The target was an HTH HARE-type domain-containing protein from Methanobrevibacter sp.

Target sequence: MSSAIQKNNKRELIKAIVHTYLKLKGEATAKELSVFINENNLMYGSIQAGYISNILSRATVNSTDKRFKTENGVWSLNI

Starting antibody Fv, numbered sequentially along each chain: VH: QVQLLESGAVLARPGTSVKISCKASGFTYTDRLMHWVKQRPGQGLEWIGGNYMDLGETMYDPKFQGRVTITADTSTSTVFMELSSLRSEDTAVYYCAREDETLINYWGQGTLVTVSS VL: DIQMTQSPSSLSASVGDRVTITCKASQDIFNYLSWYQQKPEKAPKSLIYYADILADGVPSRFSGSGSGTDYTLTISSLQPEDFATYYCLQEDDFPYTFGGGTKVEIK

This is the structural model for those sequences.
Amino acid sequence: MSSAIQKNNKRELIKAIVHTYLKLKGEATAKELSVFINENNLMYGSIQAGYISNILSRATVNSTDKRFKTENGVWSLNI
Amino acid sequence: QVQLLESGAVLARPGTSVKISCKASGFTYTDRLMHWVKQRPGQGLEWIGGNYMDLGETMYDPKFQGRVTITADTSTSTVFMELSSLRSEDTAVYYCAREDETLINYWGQGTLVTVSS
Amino acid sequence: DIQMTQSPSSLSASVGDRVTITCKASQDIFNYLSWYQQKPEKAPKSLIYYADILADGVPSRFSGSGSGTDYTLTISSLQPEDFATYYCLQEDDFPYTFGGGTKVEIK
Repeated sequence: MSSAIQKNNKRELIKAIVHTYLKLKGEATAKELSVFINENNLMYGSIQAGYISNILSRATVNSTDKRFKTENGVWSLNI
Repeated sequence: QVQLLESGAVLARPGTSVKISCKASGFTYTDRLMHWVKQRPGQGLEWIGGNYMDLGETMYDPKFQGRVTITADTSTSTVFMELSSLRSEDTAVYYCAREDETLINYWGQGTLVTVSS
Repeated sequence: DIQMTQSPSSLSASVGDRVTITCKASQDIFNYLSWYQQKPEKAPKSLIYYADILADGVPSRFSGSGSGTDYTLTISSLQPEDFATYYCLQEDDFPYTFGGGTKVEIK
């Protein structure tokens, strides 16, 4: 499996976890999302909050994935 | 009318440290990356690292980790870069840049750091 | 780290020429690629983001294309003010990495 496919799978899994979290909790900071992922061992290794911010912010310009929005560092679903 | 204003040029001796700053104004989002870019005379652009001010998190290119420290002051919307153990190859213009809400980067005017014995 | 290979490193062209500059990434960067123009002793200026979206105020003669690992900046009819150095930047994953630059000179 190429490194690009593995990276895309990891990114999509993080977005799916975040989507589920926000659906249940309403909103979260990238720090809260990082803590949730790491404390529950949802991913291999530790996931930094900055990496989550990068993934989610990049998704906001992707025409096929506009699920997320942010206001002052607080993420929520884009209904 | 977004703006990034960098601190003034620095003349430094080898083995010392320098700390330069970049003040952001006119941006409406706090959850965007502010980052530093190096350009040696006549050379290309090189990404150093960045900071998410609202998270207090910094990401570095491994090539600079250990000699560069990026910090931020959220109350003044200012990011700092400190470069230690200066060498002649650190002579460069250092740009700060910041993403807006659409992820377009805006750039500061650059800070020339000159390292000479 | 994602390697960005930009080509050519320099080119000579005349006003009115079509200019094509390419960046190749060592892995898929999912269109998270931006293009910058830099004139001597000036800060870079954003031209294009997300591979093909023109920044506000950038002339329509500039366009971006590509996907996956291969991306292109095109200037459809070169103007005197377009003689500059151009850089791509991948913003898909840390560390962000620039291409080596393309200097566009008067023929």

All structures and binding effects described here were computed, and none was measured.

With VH Y52D, predicted binding went down. The tyrosine, in CDR-H2, had rested against target G50 and S53, and with aspartate there the complex could not be placed reliably. Glycine leaves a flat patch of helix exposed, which a ring can probably cover far better than a short, charged side chain.

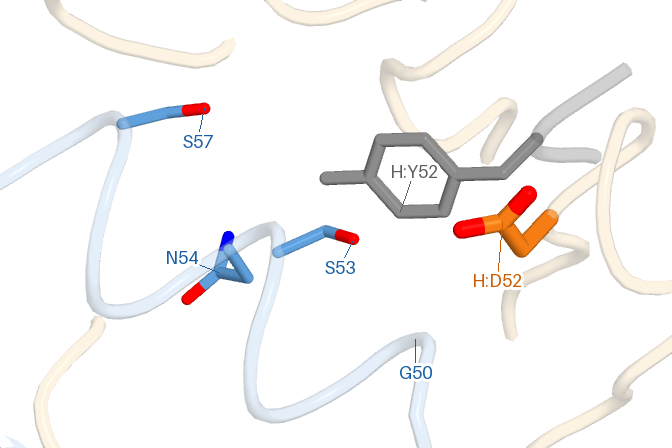
VH Y52D near target G50, S53, N54 and S57, with the old side chain in gray, the new one in orange and target residues in blue. Each close-up shows one of several predicted models, with close polar atoms joined by dashes; the description keeps to bonds found in a majority of the models.

The VH D31F design came out as affinity-preserving in the prediction. This CDR-H1 aspartate had hydrogen-bonded to target T70 and lain against T70 and G73; phenylalanine kept only G73. The pose shifted, giving VH Y52 and E99 hydrogen bonds to target N54 but drawing VH L103 off target R58 and V61. Gains and losses apparently cancelled, and the starting sequence remained the parent.

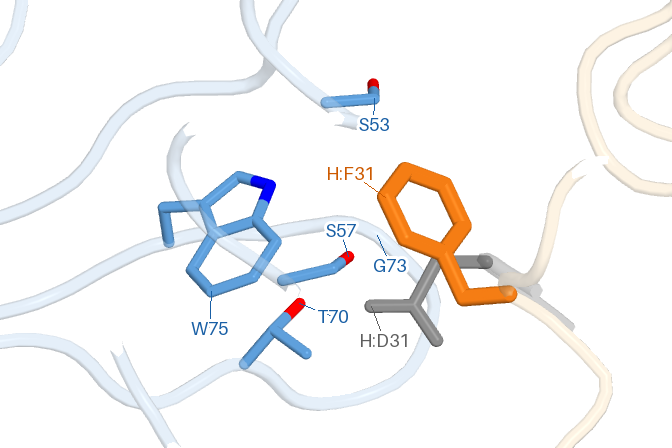
VH D31F with target S53, S57, T70, G73 and W75.

In terms of predicted binding, VL D93E was an improvement over the parent. The aspartate in CDR-L3 had only grazed target K7 and Y51, whereas glutamate formed a salt bridge with K7. One extra methylene probably brought the same charge within reach. Elsewhere, VH D31 and R32 gained hydrogen bonds to target S53 and S57, respectively, while CDR-H2 lost some packing. This design became the parent.

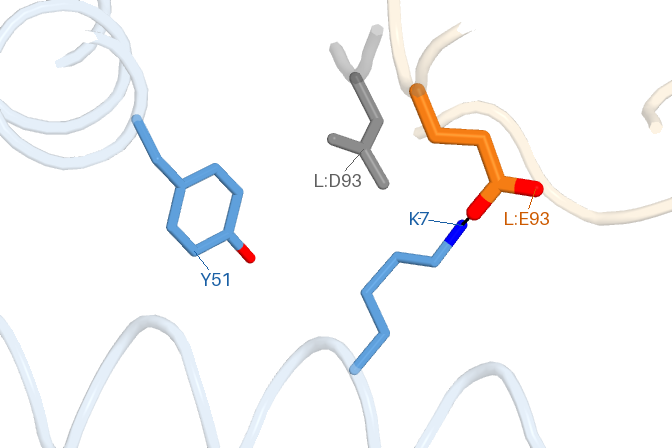
VL D93E with target K7 and Y51.

When VH Y52D was applied to the new parent, computed binding fell sharply. The tyrosine had still been covering target G50, and again the aspartate design had no dependable pose. The new salt bridge evidently could not make up for the missing ring.

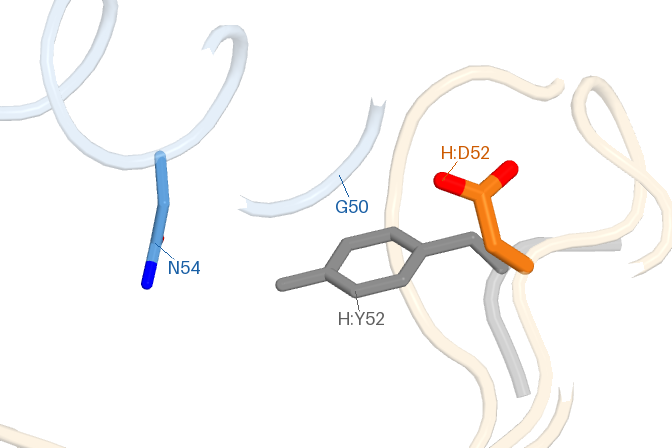
VH Y52D laid onto the parent's pose, with target G50 and N54.

The predicted verdict on VL D92S was greatly reduced binding. This CDR-L3 aspartate had formed salt bridges with target K7 and R11, along with a backbone hydrogen bond to R11. Serine left the complex unresolved, plausibly because a hydroxyl cannot balance two positive charges.

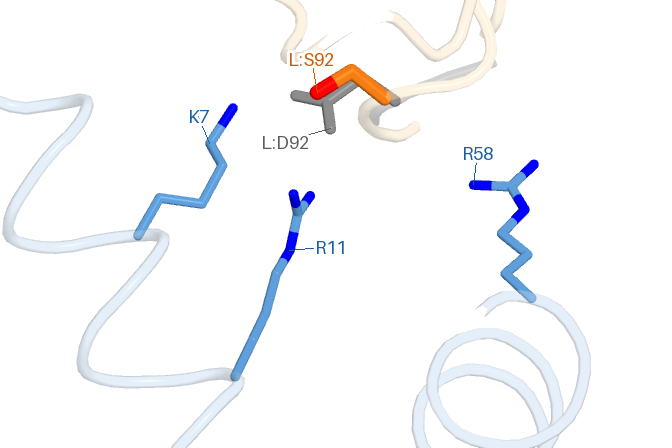
VL D92S laid onto the parent's pose, with target K7, R11 and R58.

VL Y32E was compared with the parent, and its modelled binding was judged far worse. The CDR-L1 tyrosine had leaned on target R58, and no reliable arrangement emerged with glutamate. An acid might seem a natural partner for arginine, but VL E91, D92 and E93 were already nearby, so more negative charge may have been unwelcome.

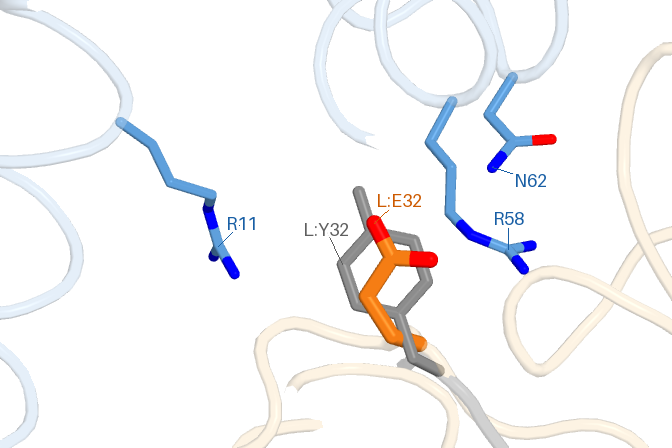
VL Y32E with target R11, R58 and N62.

With VH Y29E, binding was predicted to drop. The ring in CDR-H1 had sat against target T70, while glutamate found no lasting partner. VH Y52 gained a hydrogen bond to the target G50 backbone, but VH L103 lost its hold on target S57, R58 and V61. The tyrosine may therefore have helped seat the wider VH surface.

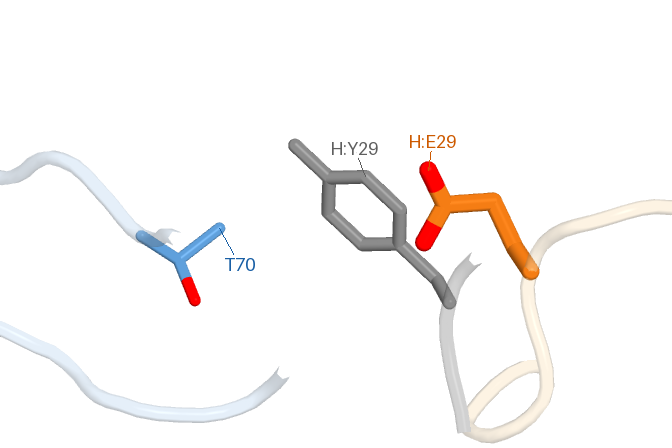
VH Y29E with target T70.

The calculation classed VH T102Y as affinity-enhancing. Threonine and tyrosine alike only brushed target V61, so the contacts at this CDR-H3 position did not explain the gain. The benefit may have been indirect: VL Y49 and Y50 now closed against V61, and VH D31 gained a hydrogen bond to target W75, though VL D28 left target A4. The substitution was carried forward.

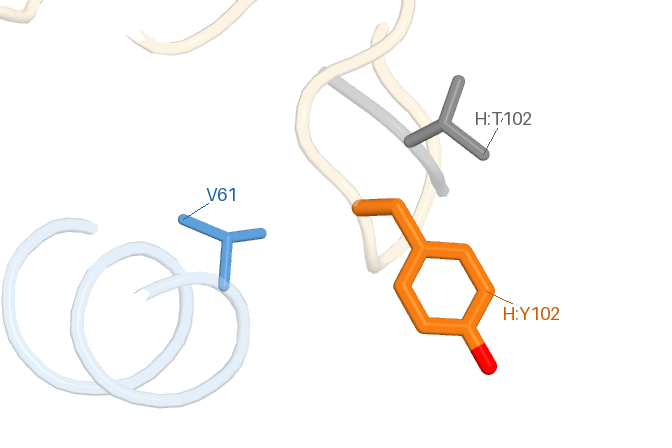
VH T102Y with target V61.

For predicted binding, VH E57M + VL E91Y + VL F94H was a large step backward. VH E57 had accepted hydrogen bonds from the backbone of target A49 and G50, at the start of a helix, where a carboxylate is well suited and methionine is a poor substitute. VL E91 had bonded to target R58 through its backbone, and VL F94 had hardly met target N54. The design gave no trustworthy pose, and the loss could not be assigned to one substitution.

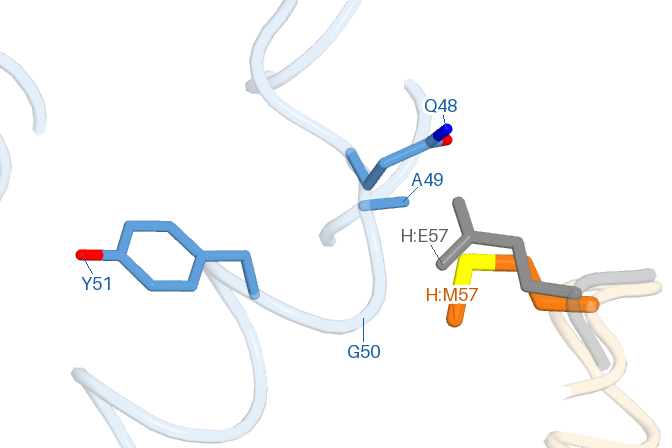
VH E57M laid onto the parent's pose, with target Q48, A49, G50 and Y51.

When VH D31E + VL E93W + VL Y96D was introduced, modelled binding went down steeply. In the parent, VH D31 hydrogen-bonded to target S53 and W75, VL E93 paired with target K7, and VL Y96 hydrogen-bonded to target R58. Tryptophan could not keep the salt bridge, and the other changes altered the reach of polar groups. With the pose uncertain, their separate costs remained unknown.

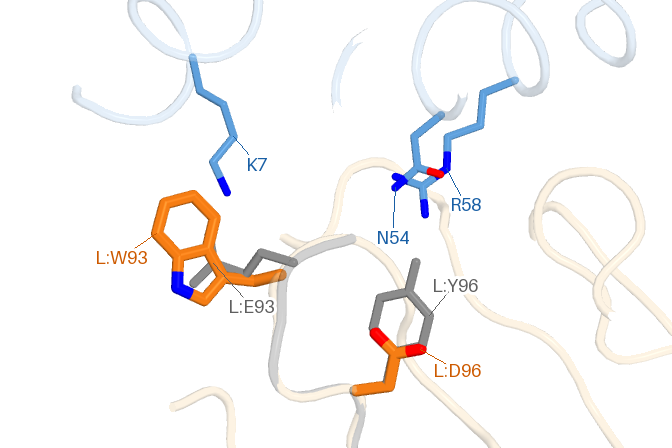
VL E93W + VL Y96D laid onto the parent's pose, with target K7, N54 and R58.

The computed verdict on VH E101A + VL Y32Q + VL E91H was improved binding. VH E101 had merely skimmed target S57, T60 and T70, whereas alanine made a backbone hydrogen bond to S57. VL Q32 kept the tyrosine's packing against target R58 and added a hydrogen bond, and VL H91 preserved the backbone bond to that arginine. Removing two acids that formed no salt bridges may have helped, and the neutral amide at VL 32 was accommodated where glutamate had not been, albeit in a different background. No substitution could take sole credit, and all three entered the parent.

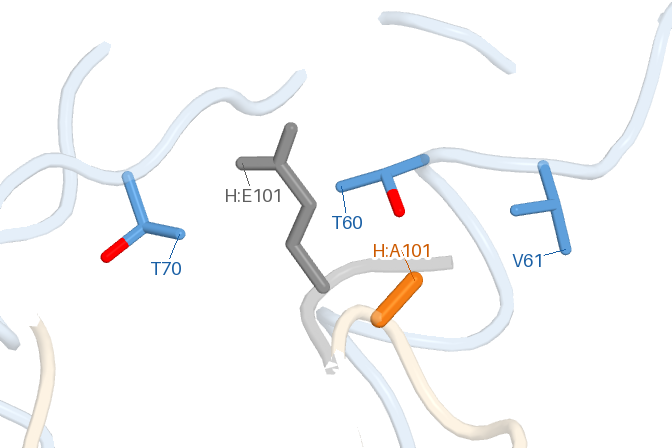
VH E101A with target T60, V61 and T70.

Set against that parent, VH Y52F + VH Y102F + VL F94I was predicted to bind far worse. VH Y52 had been covering target G50 and hydrogen-bonding to its backbone and to target N54, VH Y102 had settled against target V61, and VL F94 lay just at the edge of N54. Two hydroxyls disappeared and a ring became a branched chain. No clear pose remained to show which mattered.

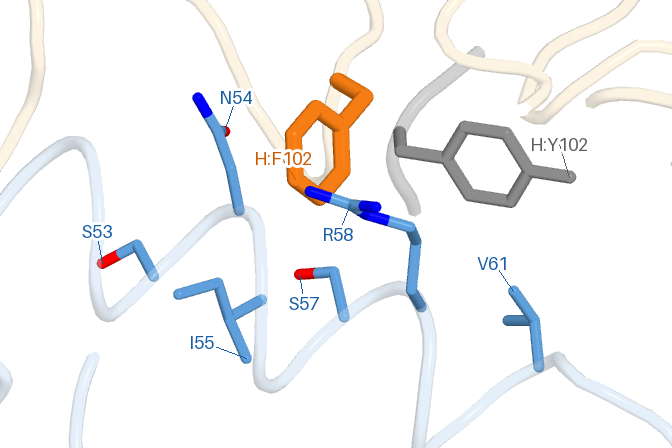
VH Y102F with target S53, N54, I55, S57, R58 and V61.

With VH L55Y + VL H91W + VL Y96T, predicted binding dropped heavily. VH L55 had touched target A49, VL H91 had held target R58 through its backbone, and VL Y96 now hydrogen-bonded to target N54. The larger rings may have crowded the interface, and threonine was probably too short to reach N54, but the model was too uncertain to distinguish these explanations.

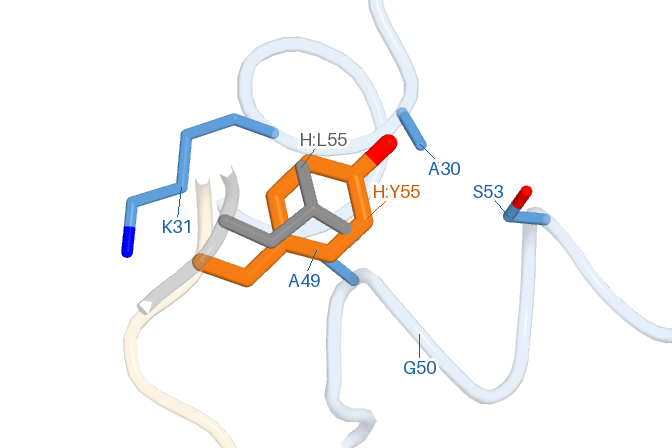
VH L55Y with target A30, K31, A49, G50 and S53.

VH Y52N + VL F94P + VL Y96S was modelled as strongly affinity-lowering. Both tyrosines had hydrogen-bonded to target N54, with VH Y52 also covering target G50, while VL F94 made little contact. The design could not be positioned with confidence. Losing both rings around N54 was a plausible cause, although proline could also have distorted CDR-L3.

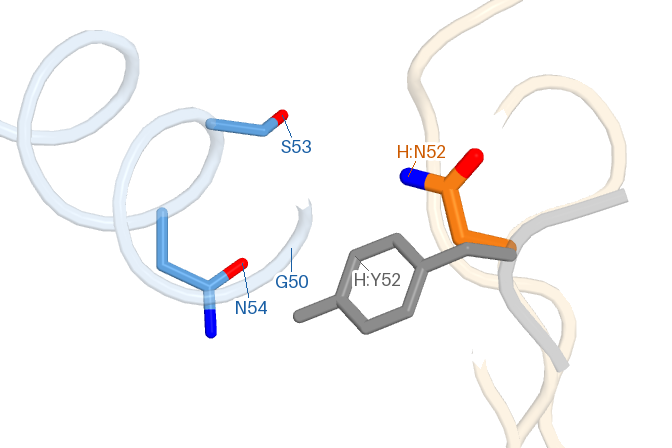
VH Y52N + VL F94P + VL Y96S was the design, and VH Y52N is shown laid onto the parent's pose with target G50, S53 and N54.

In predicted binding, VH Y52F alone was neither a gain nor a loss. Phenylalanine gave up the tyrosine's hydrogen bonds but lay against target G50 and N54. Meanwhile, VH T30 gained a bond to the target N72 backbone and VL Y49 slipped off target V61. The ring thus seemed to matter more than the hydroxyl, and the earlier loss with Y52F probably involved VH Y102F, VL F94I or the combination. The parent kept its tyrosine.

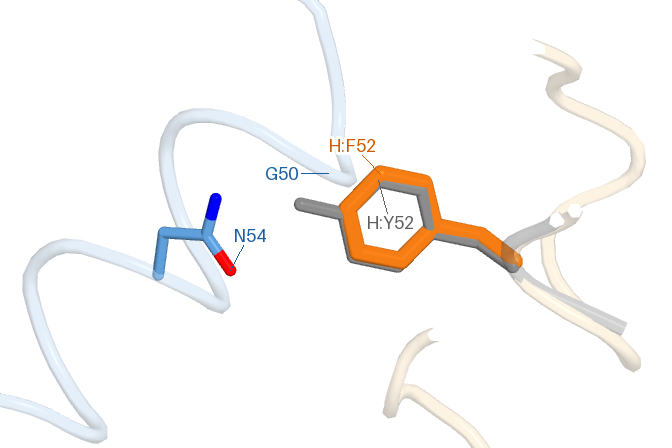
VH Y52F with target G50 and N54.

When VL D92N was applied, computed binding fell a long way. The aspartate had by now formed salt bridges with target K7, R11 and R58, and asparagine yielded no convincing pose. Since asparagine has nearly the same shape, this result, together with D92S, pointed to the charge as the essential feature.

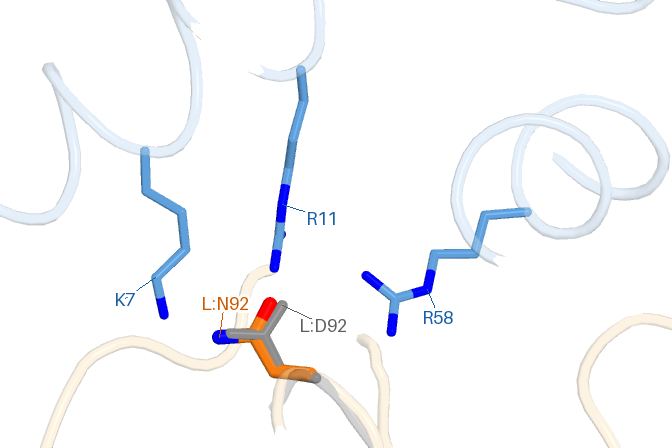
VL D92N laid onto the parent's pose, with target K7, R11 and R58.

The best design carried VH E101A + VH T102Y + VL Y32Q + VL E91H + VL D93E. It had a confidently modelled interface and was predicted to bind far better than the starting antibody.

Its sequence: VH: QVQLLESGAVLARPGTSVKISCKASGFTYTDRLMHWVKQRPGQGLEWIGGNYMDLGETMYDPKFQGRVTITADTSTSTVFMELSSLRSEDTAVYYCAREDAYLINYWGQGTLVTVSS VL: DIQMTQSPSSLSASVGDRVTITCKASQDIFNQLSWYQQKPEKAPKSLIYYADILADGVPSRFSGSGSGTDYTLTISSLQPEDFATYYCLQHDEFPYTFGGGTKVEIK

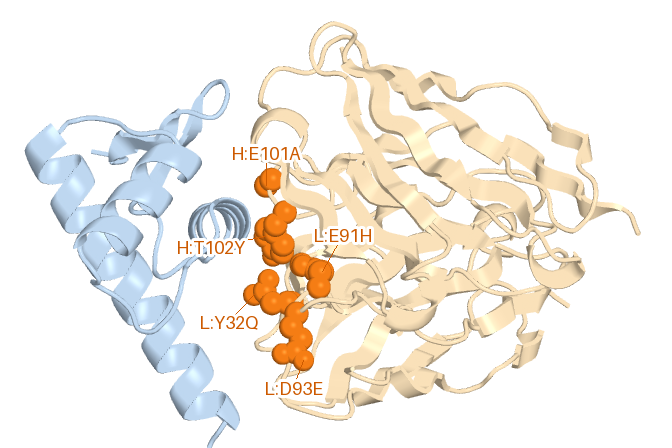
The whole final complex, with the target in pale blue, the binder in pale orange and side chains that differ from the start as orange spheres.

The predictions favored precisely placed acids against the target's basic patch: aspartate at VL 92 for K7, R11 and R58, and the longer glutamate at VL 93 for K7. They also favored an aromatic ring at VH 52 over target G50, hydroxyl optional, and tyrosine over acid at VH 29 and over threonine at VH 102, beside target V61. VL Q32, VL H91 and VH A101 were favored as a set around target S57 and R58. VH E57 and VL Y96 supplied hydrogen bonds that looked worth keeping, though neither was tested alone. The changes to avoid, on these predictions, were neutralizing VL 92, replacing the VH 52 ring with a small polar group, and adding an acid at VL 32 simply because an arginine lay opposite.